# Swapping side chains on a minibinder against a DUF6898 protein

The target is a DUF6898 domain-containing protein from Rhodospirillaceae.

Target sequence: MGTHQGNRPMTAKSSMPSRPREVLYEIRQSGAYMRVAAIDAETGIEAVMVGPASASLTTLQHNAARKLAFILSRNETPGR

Starting binder: NLPPDTTFFIKGPAEPELTVDPKEYRRILRGTIEVMKETKKNDPKLFRRIHQDAVDVVKEDIEIFILDMADELAELEATGN

Structure prediction before any mutation:
């Protein structure tokens, strides 16, 4: 039963059963204004996206989460 | 009076890659600007409650954009020159 290396995700073998990173969303709507904060539960770091309430909530969440990921990735490299 | 805040779980970010899609961001920002214009005109009290929040978020967006540009410049220096 050979394991093929290279063609598989780098499962980082010791990659634990990765706990999905817990992200909390706070969603507030004020009239036609929508504010979505994505908050990393472990660190408390948050990223906020705003937009019209007519925009897809999924789109606003996606953009907030992408901002959060950017911020978290810079924090992994100790930004002085 | 808005509905209670909603919380969701998602798996961690797919990848720390990065950049917001510029076309999608511009569309959202343009929509936000239109909402602010209409709100200022039709409901000035609400406008005052939400305007500073929107300004603060856009300032953060600009800061992130600058940091992303700094990262791109550093990569160019490391590989190009």

Every structure and binding outcome here was computed, with nothing measured experimentally.

## Round 1: E24V, I64W

So here's the deal with the E24V, I64W variant: it was predicted to bind about as well as the starting design, which stayed in place.

In the binder's first helix, E24 had rested against target T59, which the shorter valine only grazed. In the second helix, I64 had touched target K67, F70 and I71. Tryptophan kept K67 and F70, lost I71 and reached M49 and R66. That patch apparently had room for a big hydrophobic ring, though the pair brought no net gain.

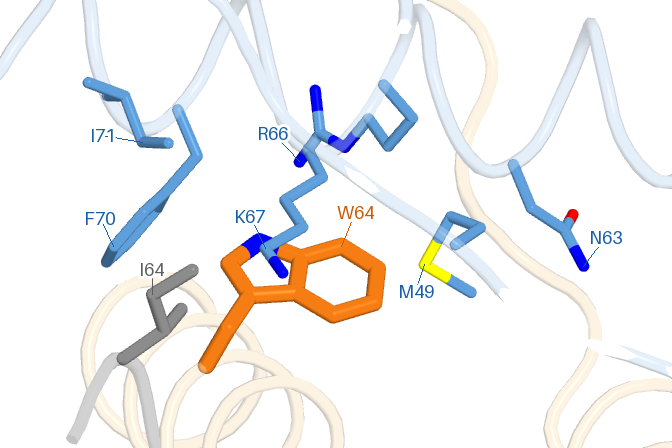
I64W near target M49, R66, K67, F70 and I71, with the old side chain gray, the new one orange and target residues blue. Each close-up shows one of several predicted models, with close polar atoms joined by dashes; the description keeps to bonds found in a majority of the models.

## Round 2: P13A, E24L, D53N

Owing to P13A, E24L and D53N together, the modelled complex weakened sharply, and the swaps were dropped.

No reliable binding arrangement emerged. Binder P13 had only brushed target R21, and binder E24 had touched target T59. D53, in the binder's second helix, had hydrogen-bonded to target Y33 and formed a salt bridge with R35. Asparagine can hydrogen-bond but has no charge, so losing that bridge is a plausible, unisolated cause.

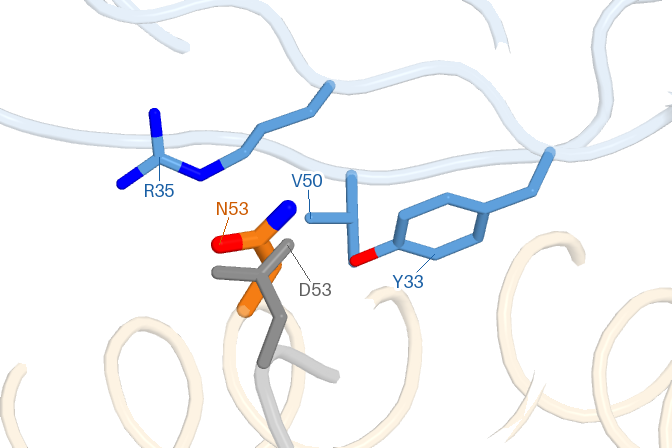
D53N laid onto the earlier pose, beside target Y33, R35 and V50.

## Round 3: G31A, M36I, I50L

Computed for G31A, M36I and I50L: far weaker binding, so none was kept.

The binder's placement became uncertain. Its M36 and I50, from neighboring helices, had both leaned on target Y33, while its G31 lay just beside target P52. The swaps look mild, but each adds bulk or moves a branch point, which a snug fit around a tyrosine ring might not tolerate.

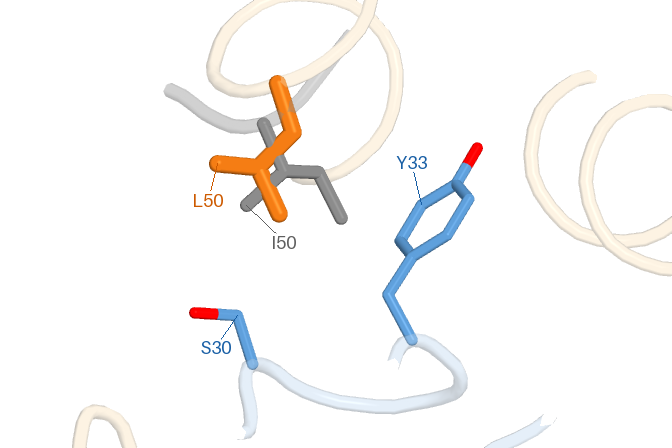
I50L with target S30 and Y33.

## Round 4: D21K, L67Q

The D21K, L67Q variant was predicted to bind much worse and was discarded.

Binder loop position 21 had no lasting target contact with either charge. Binder L67, also in a loop, had lain against target F70 and R74, and polar glutamine held neither. Binder D5 picked up target S30. Losing hydrophobic cover over F70 may have hurt, although the charge reversal could also have mattered.

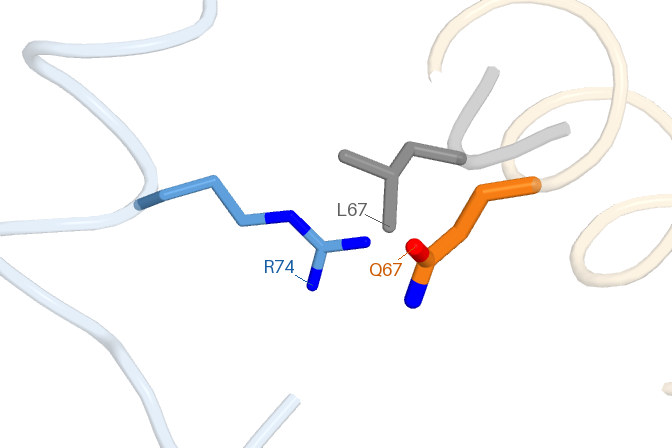
L67Q near target R74, with the old binder laid onto the new pose.

## Round 5: F8M, D71I

With F8M and D71I, the predicted complex weakened, and the starting design remained the best so far.

On the binder's strand, F8 had pressed against target I27, whereas methionine made a backbone hydrogen bond to it. In the third helix, isoleucine gave up binder D71's salt bridge with target R74. The binder also shifted, separating its L46 from target S30 and its L67 from target F70. The backbone bond apparently could not cover those losses.

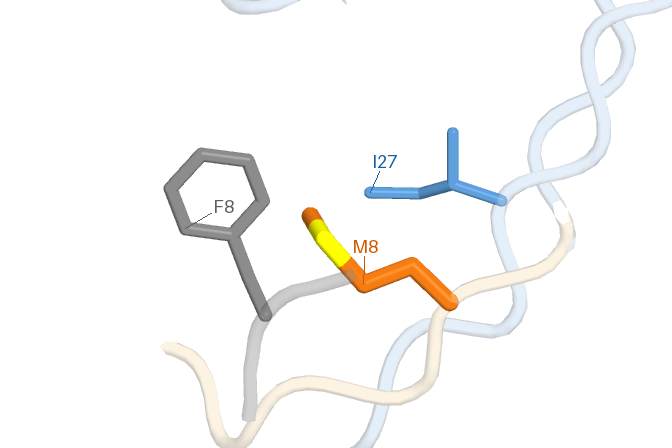
F8M beside target I27, with the old binder laid onto the new pose.

## Round 6: E15R, I64R

Computed for E15R and I64R: far weaker binding, and both were left behind.

The model could not settle on a complex. Binder loop residue E15 had made no persistent contact, but binder I64 had sat among target K67, F70 and I71. Arginine there would bring positive charge near target K67 and R74. Repulsion would fit tryptophan's being tolerated earlier, though E15R made the binder more positive too.

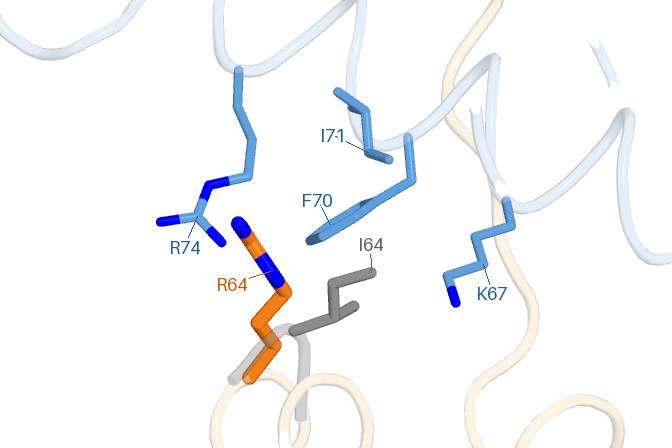
I64R with target K67, F70, I71 and R74.

## Round 7: P13H, L18W, T32Y

So here's the deal with P13H, L18W and T32Y: predicted binding was far worse, and the variant was set aside.

No dependable docking came out. Binder P13 and L18 had only skimmed target R21 and R66, respectively. T32, in the binder's first helix, had been lightly touching target Y33, V50, G51 and P52. A tyrosine in that enclosed spot might crowd the target, but all three swaps added bulk.

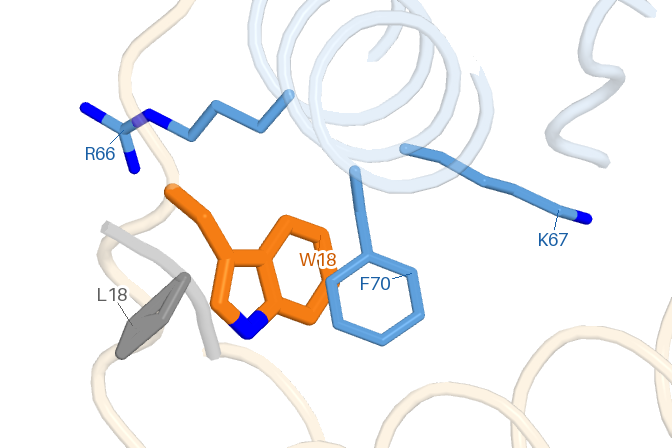
L18W near target R66, K67 and F70.

## Round 8: L46A, D53E, V57T

Owing to L46A, D53E and V57T combined, the computed complex weakened greatly, so the set was rejected.

All three lay in the binder's second helix, and the variant found no convincing position. Alanine shortened the side chain that had met target S30. Glutamate preserved the charge facing target R35. Threonine put a hydroxyl where valine had nestled against target V48 and V50, a potentially costly place to bury a polar group.

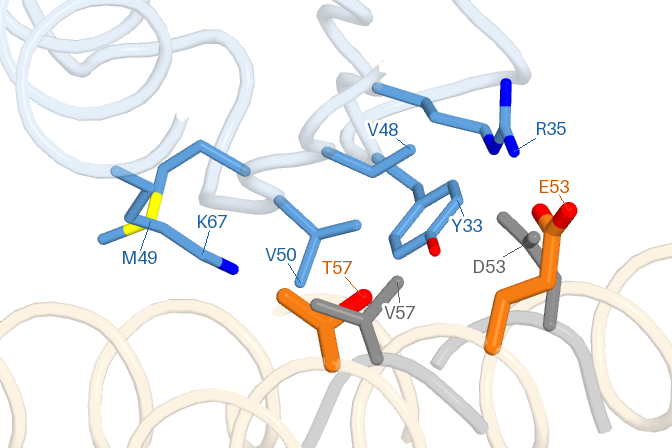
V57T and D53E laid onto the earlier pose, with target Y33, R35, V48 and V50.

## Round 9: F9L, G31Y, D53S

Computed for F9L, G31Y and D53S: much weaker binding, with nothing carried forward.

Binder L9 met target E26, where phenylalanine had grazed L24. Binder Y31 brushed target N63 instead of P52. Binder S53 touched target Y33 and hydrogen-bonded to the S30 backbone, but the R35 salt bridge was gone.

The binder moved, gaining loop contacts with target R21, R66 and A69 while its first helix lost contacts with target T59, M49 and L60. The bulky tyrosine may have pushed that helix away.

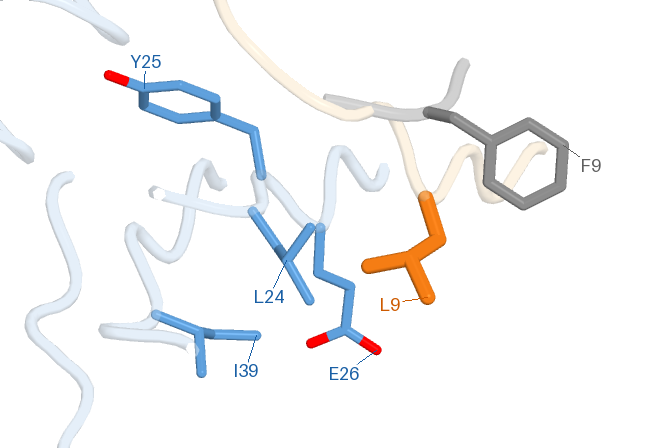
F9L with target L24, Y25 and E26, the old binder laid onto the new pose.

## Round 10: V35G, V57T

The V35G, V57T variant was expected to bind far worse and was not kept.

Its position on the target was unresolved. Glycine removed the first-helix side chain that had fitted against target A32, Y33 and P52, and it also tends to destabilize helices. Threonine again made the contact with target V48 and V50 more polar. Both V57T variants fared badly, which casts suspicion on that swap without isolating it.

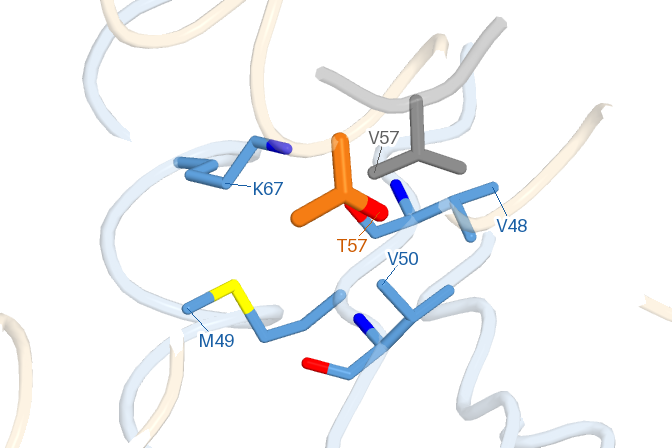
V57T laid onto the earlier pose, beside target V48, M49 and V50.

## Round 11: L2P, D5E, L18K

With L2P, D5E and L18K, the complex was predicted to hold about as before, so the starting design stayed.

Proline lost binder L2's contact with target Q29. On the binder's strand, the longer E5 hydrogen-bonded to target S30, where aspartate had made no stable contact. Loop residue K18 went from leucine's light touch on target R66 to a contact and backbone hydrogen bond with H62. These peripheral changes may have balanced out.

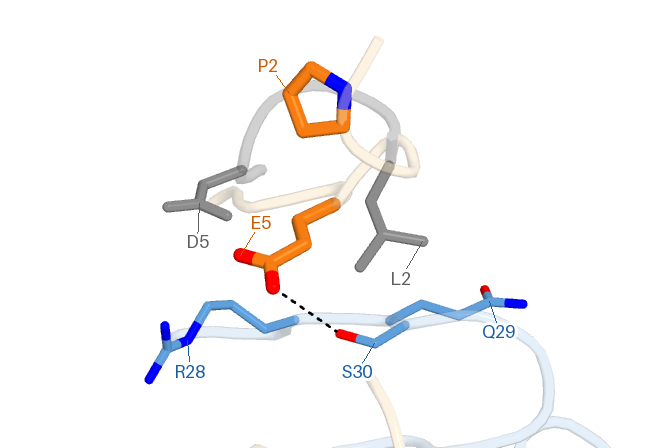
D5E and L2P near target R28, Q29 and S30, with the old binder laid onto the new pose.

## Round 12: A54E, L67A, D68E

Computed for A54E, L67A and D68E: far weaker binding, and all were discarded.

No trustworthy complex formed in the model. A54, in the binder's second helix, had sat against target Y33, where a larger, charged glutamate might be hard to fit. In the binder's following loop, alanine cut back the side chain touching target F70 and R74, while D68E lengthened another neighbor of F70. Either region could have been responsible.

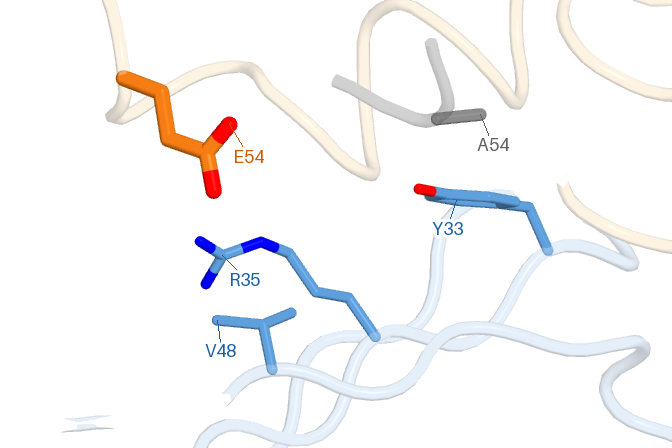
A54E laid onto the earlier pose, with target Y33, R35 and V48.

## Round 13: L2Y, G12D, T32I

So here's the deal with L2Y, G12D and T32I: the prediction was much worse binding, so they went no further.

The model gave no clear placement. Binder L2 had touched target Q29, and binder G12 had grazed target R21. Isoleucine at binder position 32 added bulk and removed a hydroxyl beside target Y33 and V50 through P52. As with T32Y, crowding is a reasonable guess, though neither swap was tried alone.

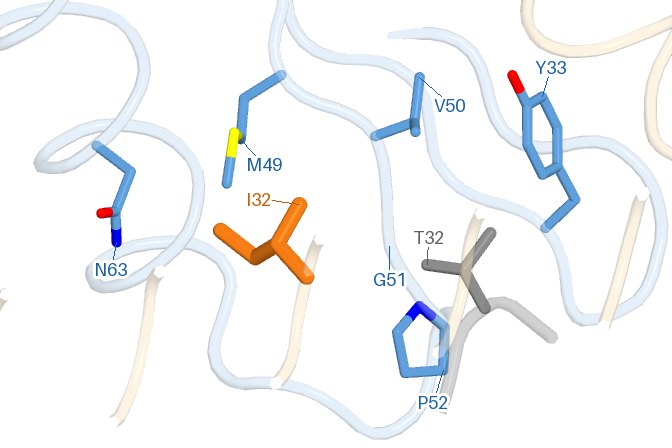
T32I laid onto the earlier pose, near target Y33, V50, G51 and P52.

## Round 14: I10R, G12E, L18F

After I10R, G12E and L18F, the modelled complex was about as strong as before, and the swaps were not adopted.

Binder R10 traded isoleucine's side-chain contact with target Y25 for a backbone hydrogen bond, and also bonded to Q61. Binder E12 paired with the target V23 backbone and touched Y25. Binder F18 lay against target H62 and R66, while binder L2 lost target Q29. The strand evidently accepted charged side chains, but the new contacts brought no clear benefit.

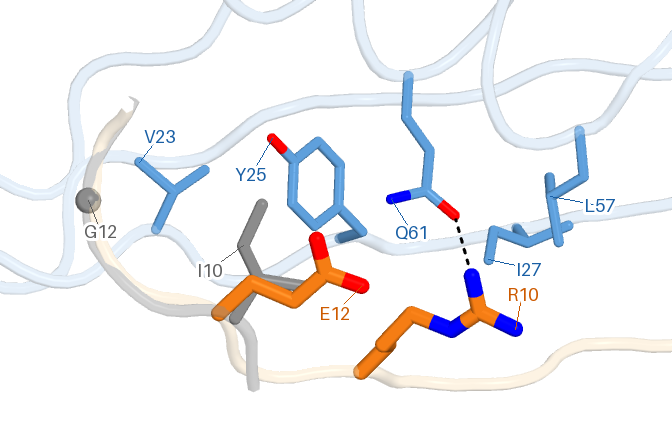
I10R and G12E with target V23, Y25 and Q61, the old binder laid onto the new pose.

## Round 15: A14L, L18K, V20I

Computed for A14L, L18K and V20I: tighter binding, making this the best design so far.

All three sat in the loop after the binder's strand. A14 had made no consistent contact, but leucine reached target R21, V23, L68 and A69. Binder K18 settled against target A69 and F70, and binder I20 only skimmed target N63, R66 and K67. Leucine filling a largely hydrophobic nook between the target's strand and helix is the likeliest explanation, especially as L18K had appeared earlier without a net gain.

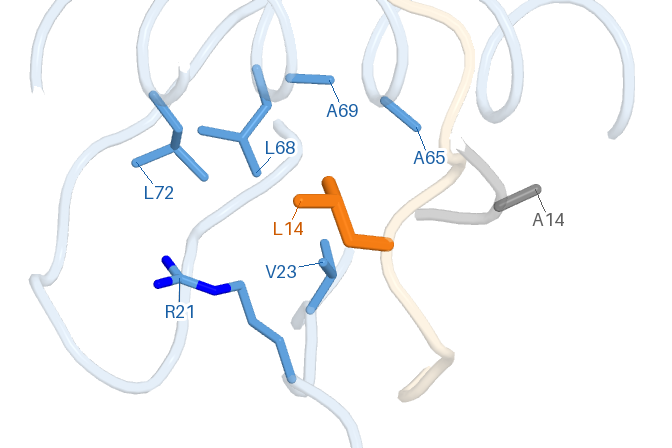
A14L among target R21, V23, L68 and A69, with the old binder laid onto the new pose.

## Round 16: F8Y, D68P

The F8Y, D68P variant was predicted to bind better than the round 15 design, and both swaps were carried forward.

Binder Y8 kept an aromatic ring against target I27, though the backbone hydrogen bond there dropped out in this model. Binder D68 had by then only grazed target F70, and proline made no lasting contact.

Nearby, binder F65 gained target K67 and F70, and binder D61 gained target M49. Binder I64 lost target K67, and binder L67 lost target F70 and R74. Proline may have reshaped the loop, but the contacts don't clearly explain the gain.

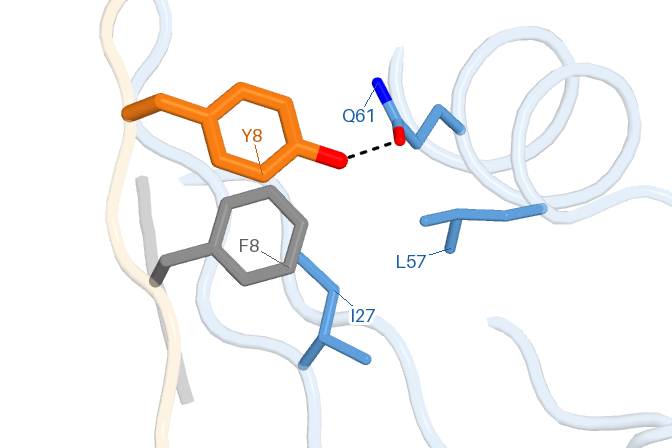
F8Y near target I27, L57 and Q61, with the old binder laid onto the new pose.

## Round 17: D5E, L14P

Owing to D5E and L14P, the predicted complex weakened, so the round 16 design stayed on top.

Binder D5 had by now formed a salt bridge with target R28, which glutamate did not maintain here. Proline lost binder L14's contacts with target R21 and A69, while binder P68 gained target F70. Proline has less reach than leucine and no backbone NH to donate, so it probably suited that nook poorly.

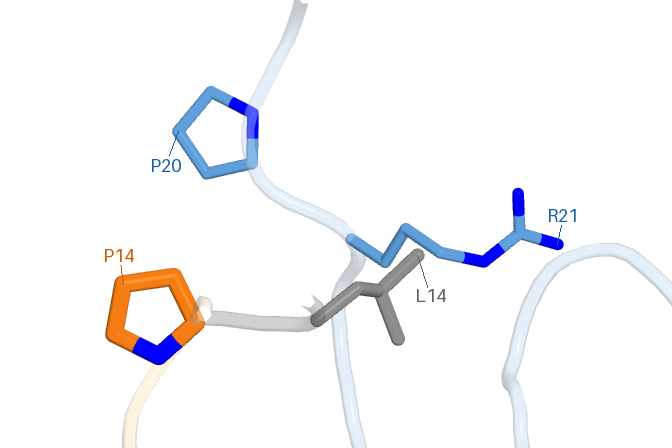
L14P near target P20 and R21, with the old binder laid onto the new pose.

## Round 18: D5E, D53E, T79I

Computed for D5E, D53E and T79I: tighter binding than the round 16 design, and all three were kept.

This time binder E5 held the salt bridge with target R28, lay along its side chain and hydrogen-bonded to S30. Binder E53 kept the bonds to target Y33 and R35 and added close contact with R35. Position 79, in the binder's third helix, stayed off the target. Elsewhere, binder E24 hydrogen-bonded to target T59 and binder I64 regained target K67, while binder F65 lost target F70.

The longer acids plausibly fitted the arginines better, though no swap was isolated. Both had appeared in losing variants, which shows how a companion swap can mask a workable one.

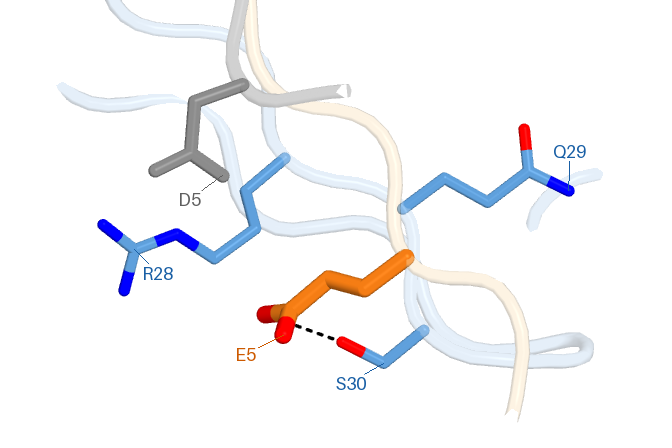
D5E with target R28, Q29 and S30, the old binder laid onto the new pose.

## The final design and what the target wants

The round 18 design was the best overall, with a confidently modelled interface and far better predicted binding than the start. It carried D5E, F8Y, A14L, L18K, V20I, D53E, D68P and T79I.

Final binder: NLPPETTYFIKGPLEPEKTIDPKEYRRILRGTIEVMKETKKNDPKLFRRIHQEAVDVVKEDIEIFILPMADELAELEAIGN

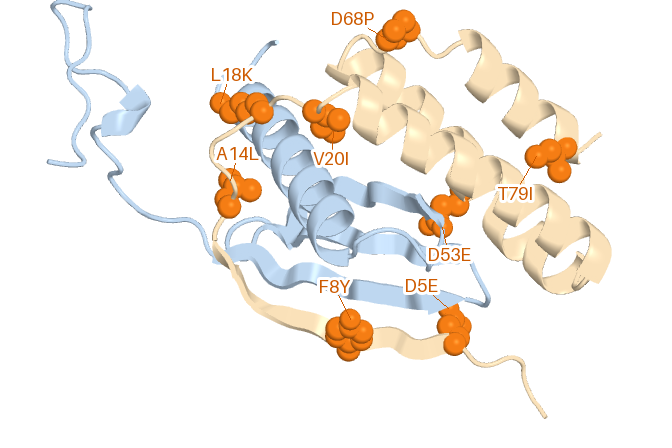
The whole final complex, with the target pale blue, the binder pale orange and side chains that differ from the start as orange spheres.

The predictions favor a binder strand that pairs backbone to backbone with target V23, Y25, I27 and Q29, with an aromatic ring at binder position 8 against target I27. Just beyond it, they favor leucine at binder position 14, filling the nook lined by target R21, V23, A65, L68 and A69.

On the binder's helices, they favor close-fitting hydrophobic side chains: V35, M36 and I50 around target Y33, V57 against target V48 through V50, I28 against target L60, and I64 against target K67 and F70. Acids suit the target's positive charges, with binder E5 facing R28, E53 facing R35, and E60 and D61 facing K67.

The predictions argue against extra bulk at binder positions 31, 32 and 54, glycine at 35, an uncharged residue at 53, a polar one at 57, positive charge at 64, a smaller or polar residue at 67, and proline at 14. Each of those swaps was tried alongside others, so these cautions remain inferences.